# Mutating a minibinder against a transposase zinc-finger protein

The target was the transposase IS204/IS1001/IS1096/IS1165 zinc-finger domain-containing protein from Pseudomonadota.

Target sequence: MSQIDSILGIDGLEVLRVDRGSAIHVWAKPKRRMDCIHCQYSPIRIKATHERTLKHTRQGNQLMVLHLSVPKYHCLNCNHYFRHPFKGIRPRHRATECFRLEIFEAHDGGISQHKLSLTHHISSATVERWYHHHLNKRISELSGRSCPIVLGIDEHFFSRK

Starting binder sequence: MSLSEEEFRRMLEEFRRVLREGRLSIREALREFIARYYEPFGVVVEDVEEDEEGISVYVKVRGRLKEITVDADSPEDRLLMVRLVLEPR

A model of the two together, with the target as the first chain:
Amino acid sequence: MSQIDSILGIDGLEVLRVDRGSAIHVWAKPKRRMDCIHCQYSPIRIKATHERTLKHTRQGNQLMVLHLSVPKYHCLNCNHYFRHPFKGIRPRHRATECFRLEIFEAHDGGISQHKLSLTHHISSATVERWYHHHLNKRISELSGRSCPIVLGIDEHFFSRK
Amino acid sequence: MSLSEEEFRRMLEEFRRVLREGRLSIREALREFIARYYEPFGVVVEDVEEDEEGISVYVKVRGRLKEITVDADSPEDRLLMVRLVLEPR
Repeated sequence: MSQIDSILGIDGLEVLRVDRGSAIHVWAKPKRRMDCIHCQYSPIRIKATHERTLKHTRQGNQLMVLHLSVPKYHCLNCNHYFRHPFKGIRPRHRATECFRLEIFEAHDGGISQHKLSLTHHISSATVERWYHHHLNKRISELSGRSCPIVLGIDEHFFSRK
Repeated sequence: MSLSEEEFRRMLEEFRRVLREGRLSIREALREFIARYYEPFGVVVEDVEEDEEGISVYVKVRGRLKEITVDADSPEDRLLMVRLVLEPR
């Protein structure tokens, strides 16, 4: 069971079902309930559940579609409601953080936005937006260090600045 | 409980035509075509939401709310994503 749960590379998920067709489909839910994020008490009730669908990292050039069960909890101690917090999945993102990183790395490695849009079924504008987001994040991280990794970049590029 | 390849191709041809003609926005076309072709499978379209990250279609299937993400350049890929979510194999 733990081996099949690890197929996604996302901690805290229990895999319920895997179907292989034109794409790889994985249904998953939170492995464990959690204590209230506001007051850390139990009991906590599942008030409702909805299913999100997200793109996840491809396997063997097949798209992976994650059907994620998302509980909404009600804390009986503090009367707050909240959705299950997932690792590697942001509330409003339509793909896992791993998938977004995969797109960044592929585009950074020279695969065109158009090619990625065809193979990964996302818009070219999304590829560009995610690429610039990750690039800006990487630059920000390097700016906070004493030894910039960019010293290996072509001297022509540096001379333009 | 699936569209045949011929049915999906017909859905796609009509979807492209409607969008090319400009009669419906992409959100309106998604709502109409998902409702038309998937209603026989018990799919009810609740909402279609668009933001800078793409389009989400909210459907109920057997009383359970499901969010379908539809972010793609072509009509083909948009409907493919709908099909992949509603007809897993």

All structures and effects on binding were computational predictions, not measurements.

1. E67L+L84V was expected to reduce affinity sharply, and the starting binder remained the parent sequence. Binder Glu67 had made backbone hydrogen bonds with target Glu51 and Thr53, while binder Leu84 rested against target Ala23. The mutant could not be placed reliably on the target, so contacts could not show which mutation mattered.

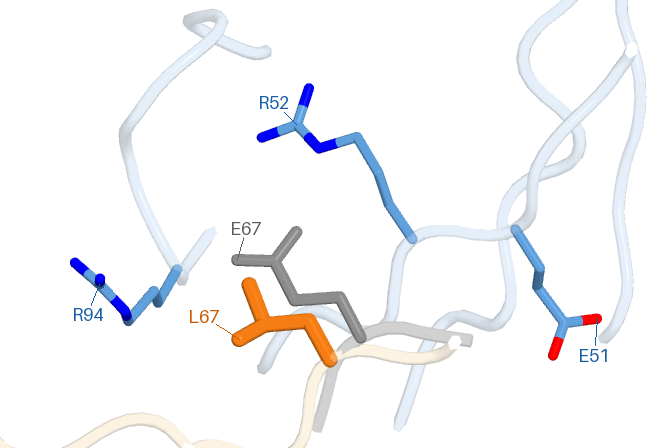
E67L near target Glu51, Arg52 and Arg94, with the old side chain gray, the new one orange and target residues blue. These views use one predicted model apiece and draw its polar contacts as dashes; the text goes by what most predictions agree on, which may be fewer bonds.

2. I55V+T69P increased predicted affinity and became the parent sequence. On the binder's third strand, Thr69 had leaned on target Arg94, whereas Pro69 met target Thr53 and Lys55. Binder Val55, like the isoleucine, only grazed Arg94, but binder Glu49, Gly54 and Ser56 gained contacts with that arginine. These gains may have outweighed contacts lost at target His50 and Glu51.

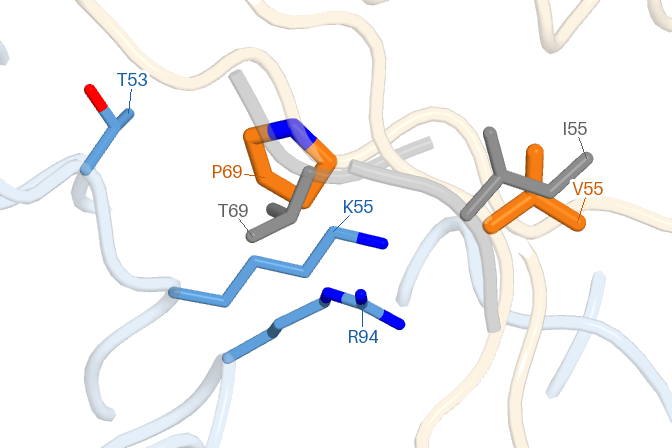
I55V+T69P with target Thr53, Lys55 and Arg94.

3. I26L was computed to be unfavorable and was dropped. Neither side chain at this site in the binder's second helix steadily touched the target. Binder Met81 lost its contact with target His121, perhaps through a shift in internal packing.

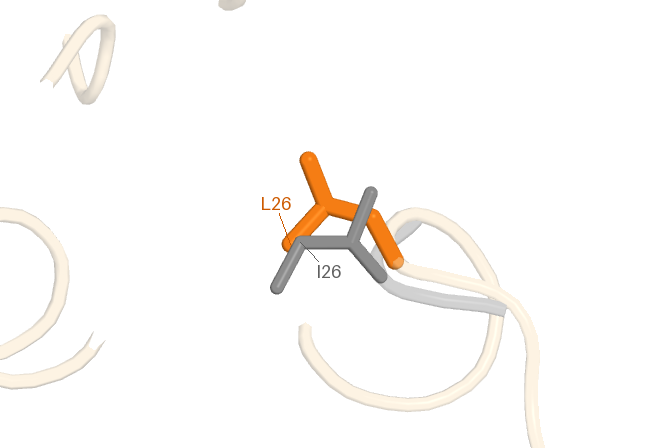
I26L, with no target residue close enough to draw.

4. D73S was predicted to diminish binding and was not kept. In a binder loop, Asp73 had hydrogen-bonded to target Ser117 and Ser124, including the latter's backbone. The replacement serine merely lay against Ser117, suggesting that these donors were better served by a longer side chain ending in a carboxylate.

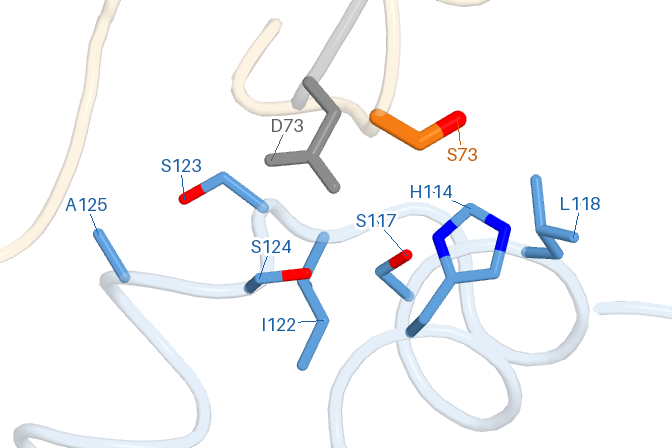
D73S with target residues including Ser117, Ser123 and Ser124.

5. R78Q+L84Y was expected to enhance affinity, and both mutations in the binder's third helix were carried forward. Leu84 had touched target Ser22 and Ala23 and made a backbone hydrogen bond to target His25. Binder Tyr84 spread across target Ala23, His25 and Val65, plausibly because a broad ring covered this partly nonpolar patch better. Binder Leu65 also regained target His50 and Glu51, while binder position 78 had no lasting contact before or after.

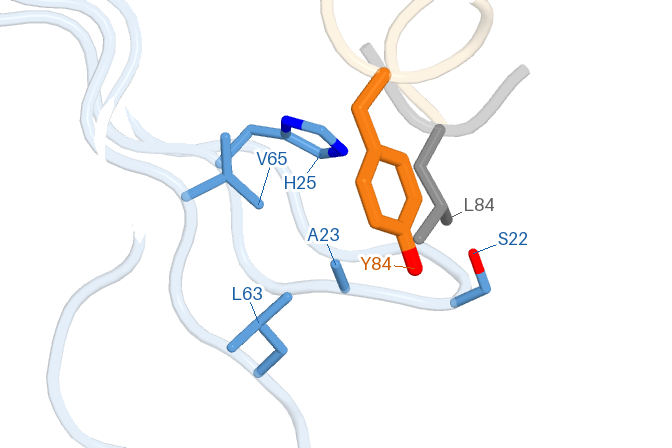
L84Y with target Ser22, Ala23, His25, Leu63 and Val65.

6. With D71L+D73S, predicted affinity decreased, and the parent sequence stood. Binder Asp71 had hydrogen-bonded to target Ser123 and Thr126, whereas leucine lay against target Arg94, Ile122 and Trp130. Binder Ser73 again gave up the bonds to target Ser124. The new nonpolar contacts apparently did not repay the loop's lost polar ones.

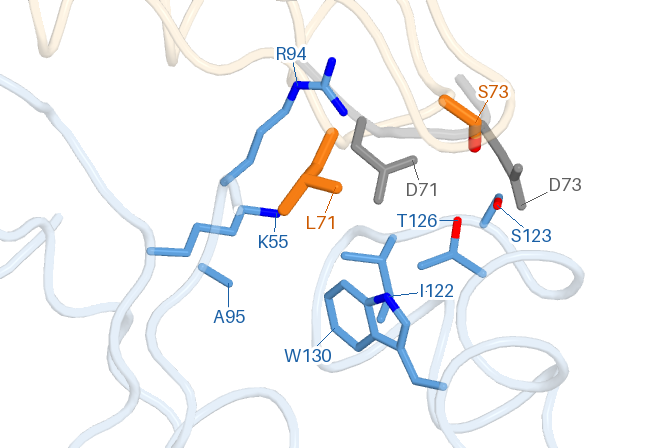
D71L+D73S with target residues including Arg94, Ile122, Ser123, Thr126 and Trp130.

7. D51W+E53H was expected to be a much weaker binder and was discarded. Binder Asp51, on the first strand, and Glu53, in the following loop, had formed salt bridges with target Arg94 and Arg100, respectively. No dependable complex emerged, but removing both acids from a basic surface was a plausible cause.

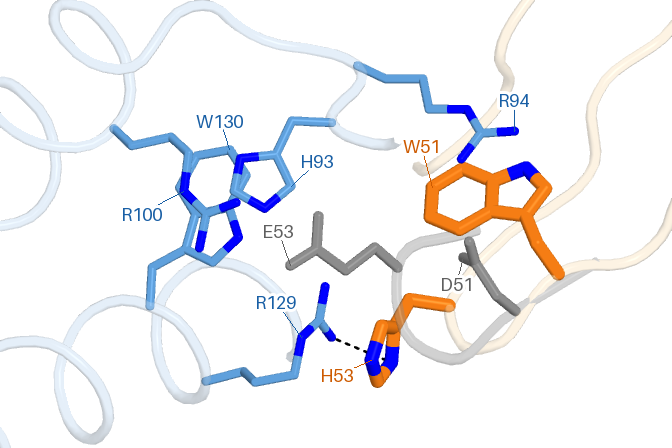
D51W+E53H with target His93, Arg94, Arg100, Arg129 and Trp130.

8. Y84L was predicted to diminish binding, so tyrosine stayed. Leucine still met target Ala23 and His25 but did not reach Val65. Because binder Gln78 remained, this reversion isolated the tyrosine and supported its contribution to design 5.

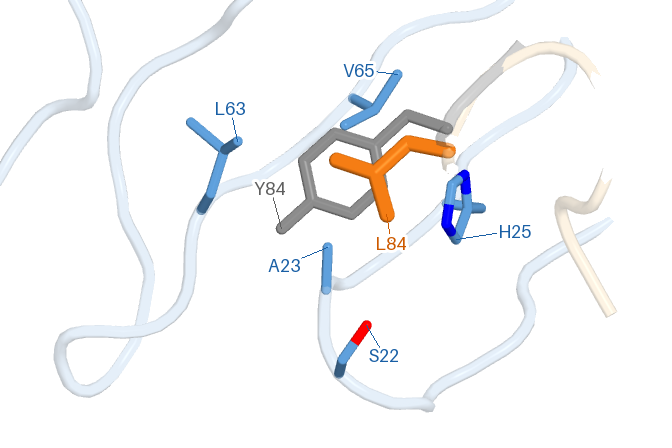
Y84L with target Ser22, Ala23, His25, Leu63 and Val65.

9. L80N+R89Q was computed to be strongly unfavorable and was set aside. In the binder's third helix, Leu80 had brushed target His121, while asparagine held no stable contact. The binder's terminal Arg89 had made backbone hydrogen bonds with target Ser22 and His25, but glutamine lay against target Asp19 and Trp27. Binder Leu65 also lost its pairing with target Glu51, suggesting a wider disturbance.

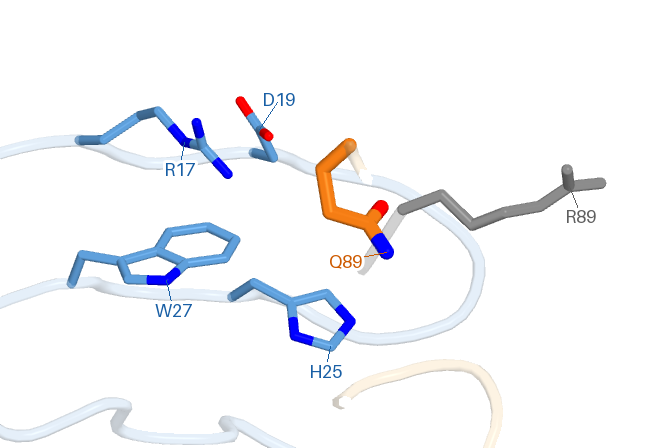
R89Q with target Arg17, Asp19, His25 and Trp27, the old binder overlaid on the new pose.

10. D71N+D77T decreased predicted affinity steeply and was not retained. Binder Asn71 preserved the aspartate's bonds to target Ser123 and Thr126. In the binder's third helix, Thr77 still touched target His121 but lacked Asp77's hydrogen bond, and binder Arg89 lost bonds to target Ser22 and His25. These modest changes hardly explained so large a drop, though removing two negative charges may have contributed.

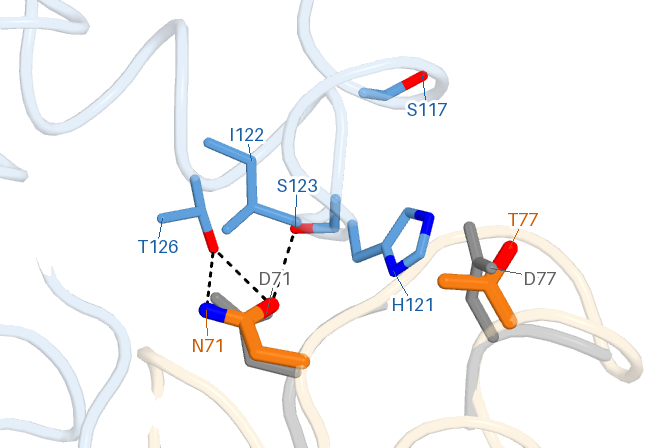
D71N+D77T with target Ser117, His121, Ile122, Ser123 and Thr126.

11. R89E was expected to reduce affinity, and arginine was retained. The binder's terminus lost its hydrogen bonds to target Ser22 and His25 and only skimmed target Asp19. Repulsion between the two acids may have dislodged it.

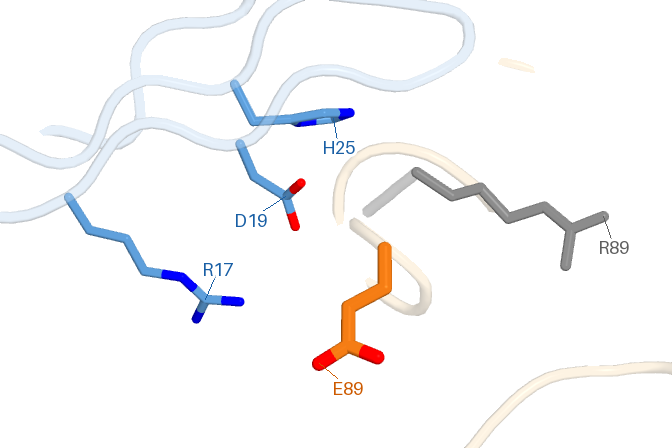
R89E with target Arg17, Asp19 and His25.

12. D51Q+P88S was predicted to diminish binding greatly, leaving the parent sequence unchanged. Binder Gln51 touched target Arg94 without the former salt bridge. In the binder's tail, Ser88 met target His25 and Trp27 as proline had, while binder Leu65 and Lys66 lost bonds to target Glu51. Lost charge, a more flexible tail or both could have been responsible.

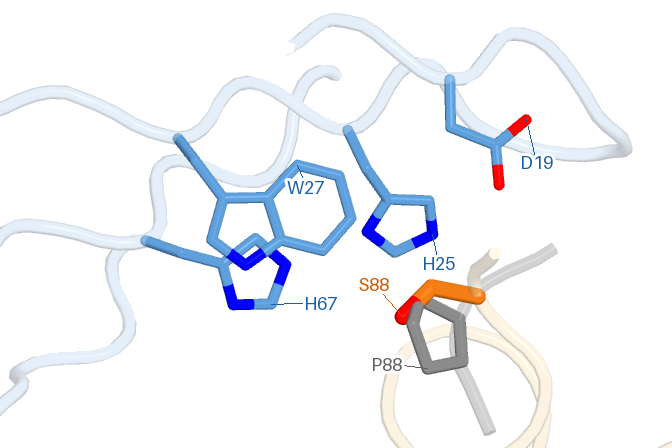
P88S with target Asp19, His25, Trp27 and His67.

13. E53K+L80K was expected to be a far weaker binder and went no further. Binder Glu53 had formed a salt bridge with target Arg100 and a hydrogen bond with target Trp130, while binder Leu80 lay at the edge of target His121. The mutant's placement was too uncertain to interpret, although added positive charge would plausibly suit this arginine-rich surface poorly.

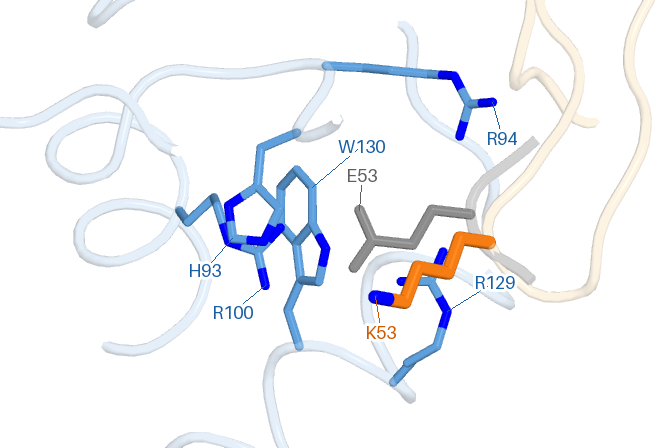
E53K with target His93, Arg94, Arg100, Arg129 and Trp130.

14. R27K was predicted to boost binding and joined the parent sequence. Neither basic residue at this site in the binder's second helix consistently reached the target. Binder Tyr84 gained a hydrogen bond to target Ser22, but the contacts offered no direct link to the mutation.

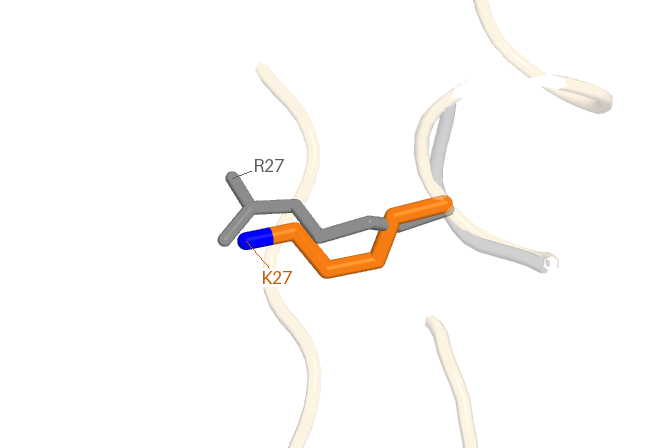
R27K, with no target residue near enough to show.

15. V55E was computed to be highly unfavorable, so valine stayed. On the binder's second strand, Val55 had made a backbone hydrogen bond to target Arg94, which glutamate scarcely reached. Bonds from binder Glu53 to target Trp130 and from binder Asp71 to target Ser123 also disappeared. A branched, nonpolar side chain may have been needed to hold this strand in place.

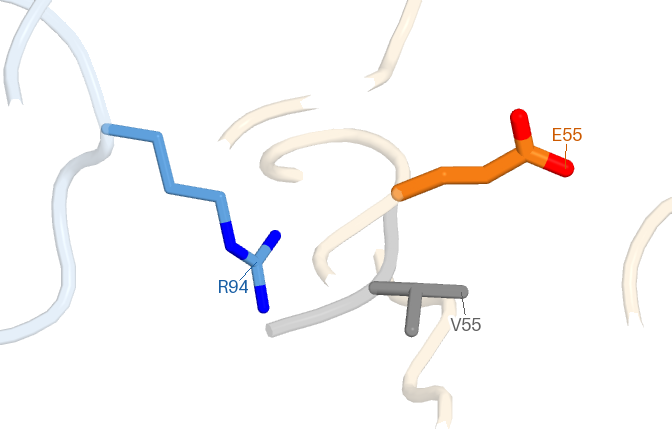
V55E with target Arg94.

16. G54A+L65A left predicted affinity essentially unchanged and was not adopted. Binder Ala54 rested against target Arg94 instead of making glycine's backbone hydrogen bond. On the binder's third strand, Ala65 lost leucine's contact with target His50 but kept the backbone pairing with target Glu51. New salt bridges, from binder Asp51 to target Arg92 and binder Glu67 to target Arg94, may have offset the losses.

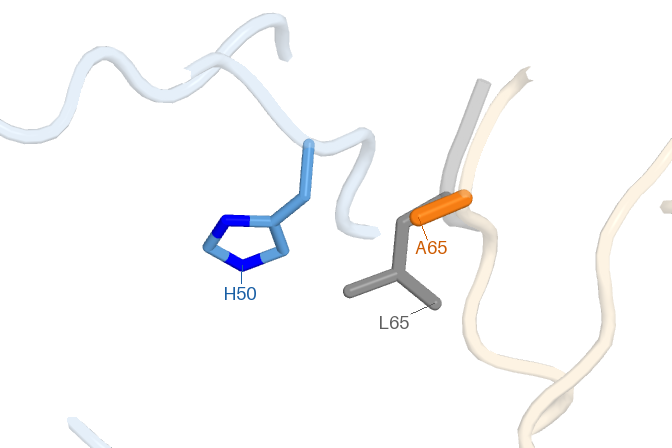
L65A with target His50.

17. I26L+V48S was expected to enhance affinity and was kept. Neither binder position, in the second helix and first strand respectively, held a lasting target contact before or after, so the contacts left the gain unexplained. I26L alone had been computed to be unfavorable in an earlier parent sequence, but V48S was never tried alone and could not be given the credit.

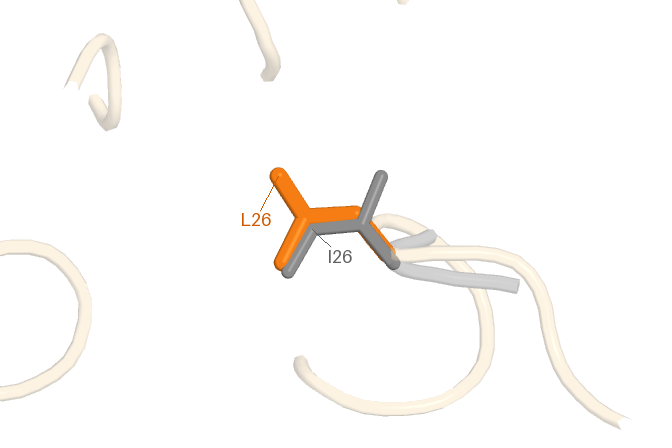
I26L, with no target residue within drawing range.

Design 17 was the best overall. It carried I26L+R27K+V48S+I55V+T69P+R78Q+L84Y and was expected to be a much stronger binder than the starting sequence.

Final binder sequence: MSLSEEEFRRMLEEFRRVLREGRLSLKEALREFIARYYEPFGVVVEDSEEDEEGVSVYVKVRGRLKEIPVDADSPEDQLLMVRYVLEPR

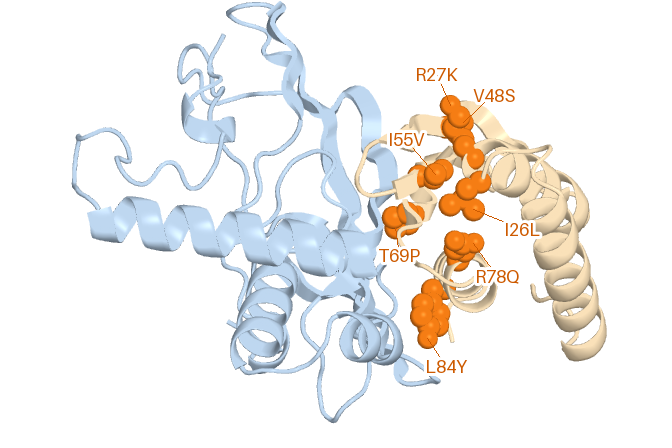
The final complex, with the target pale blue, the binder pale orange and side chains that differ from the start as orange spheres.

Taken together, the predictions favored acidic side chains in two regions of the binder. Asp51 and Glu53 faced the target's basic patch of Arg94, Arg100 and Arg129. Binder Asp71, Asp73 and Asp77 hydrogen-bonded to the target's polar stretch of His121, Ser123, Ser124 and Thr126. Of these acids, only Asp73 was changed alone, so the evidence for the others came from paired mutations.

Elsewhere, the predictions favored an aromatic binder Tyr84 over target Ala23, His25 and Val65, and a terminal binder Arg89 beside target Ser22 and His25. The binder's third strand paired with target Glu51 and Thr53 largely through its backbone, which may explain why alanine was tolerated at binder position 65. The best design also placed binder Pro69 against target Thr53 and Arg94, and binder Pro88 against target His25 and Trp27, though neither proline's contribution was isolated.

The predictions argued against neutralizing or reversing the binder's interface acids, shrinking Tyr84, or putting glutamate at binder position 55 or 89. Polar replacements for binder Leu80 also fared badly, though only pairs were tried. Negative charge appeared useful where the side chain could reach a partner, and a nearby target arginine was not enough.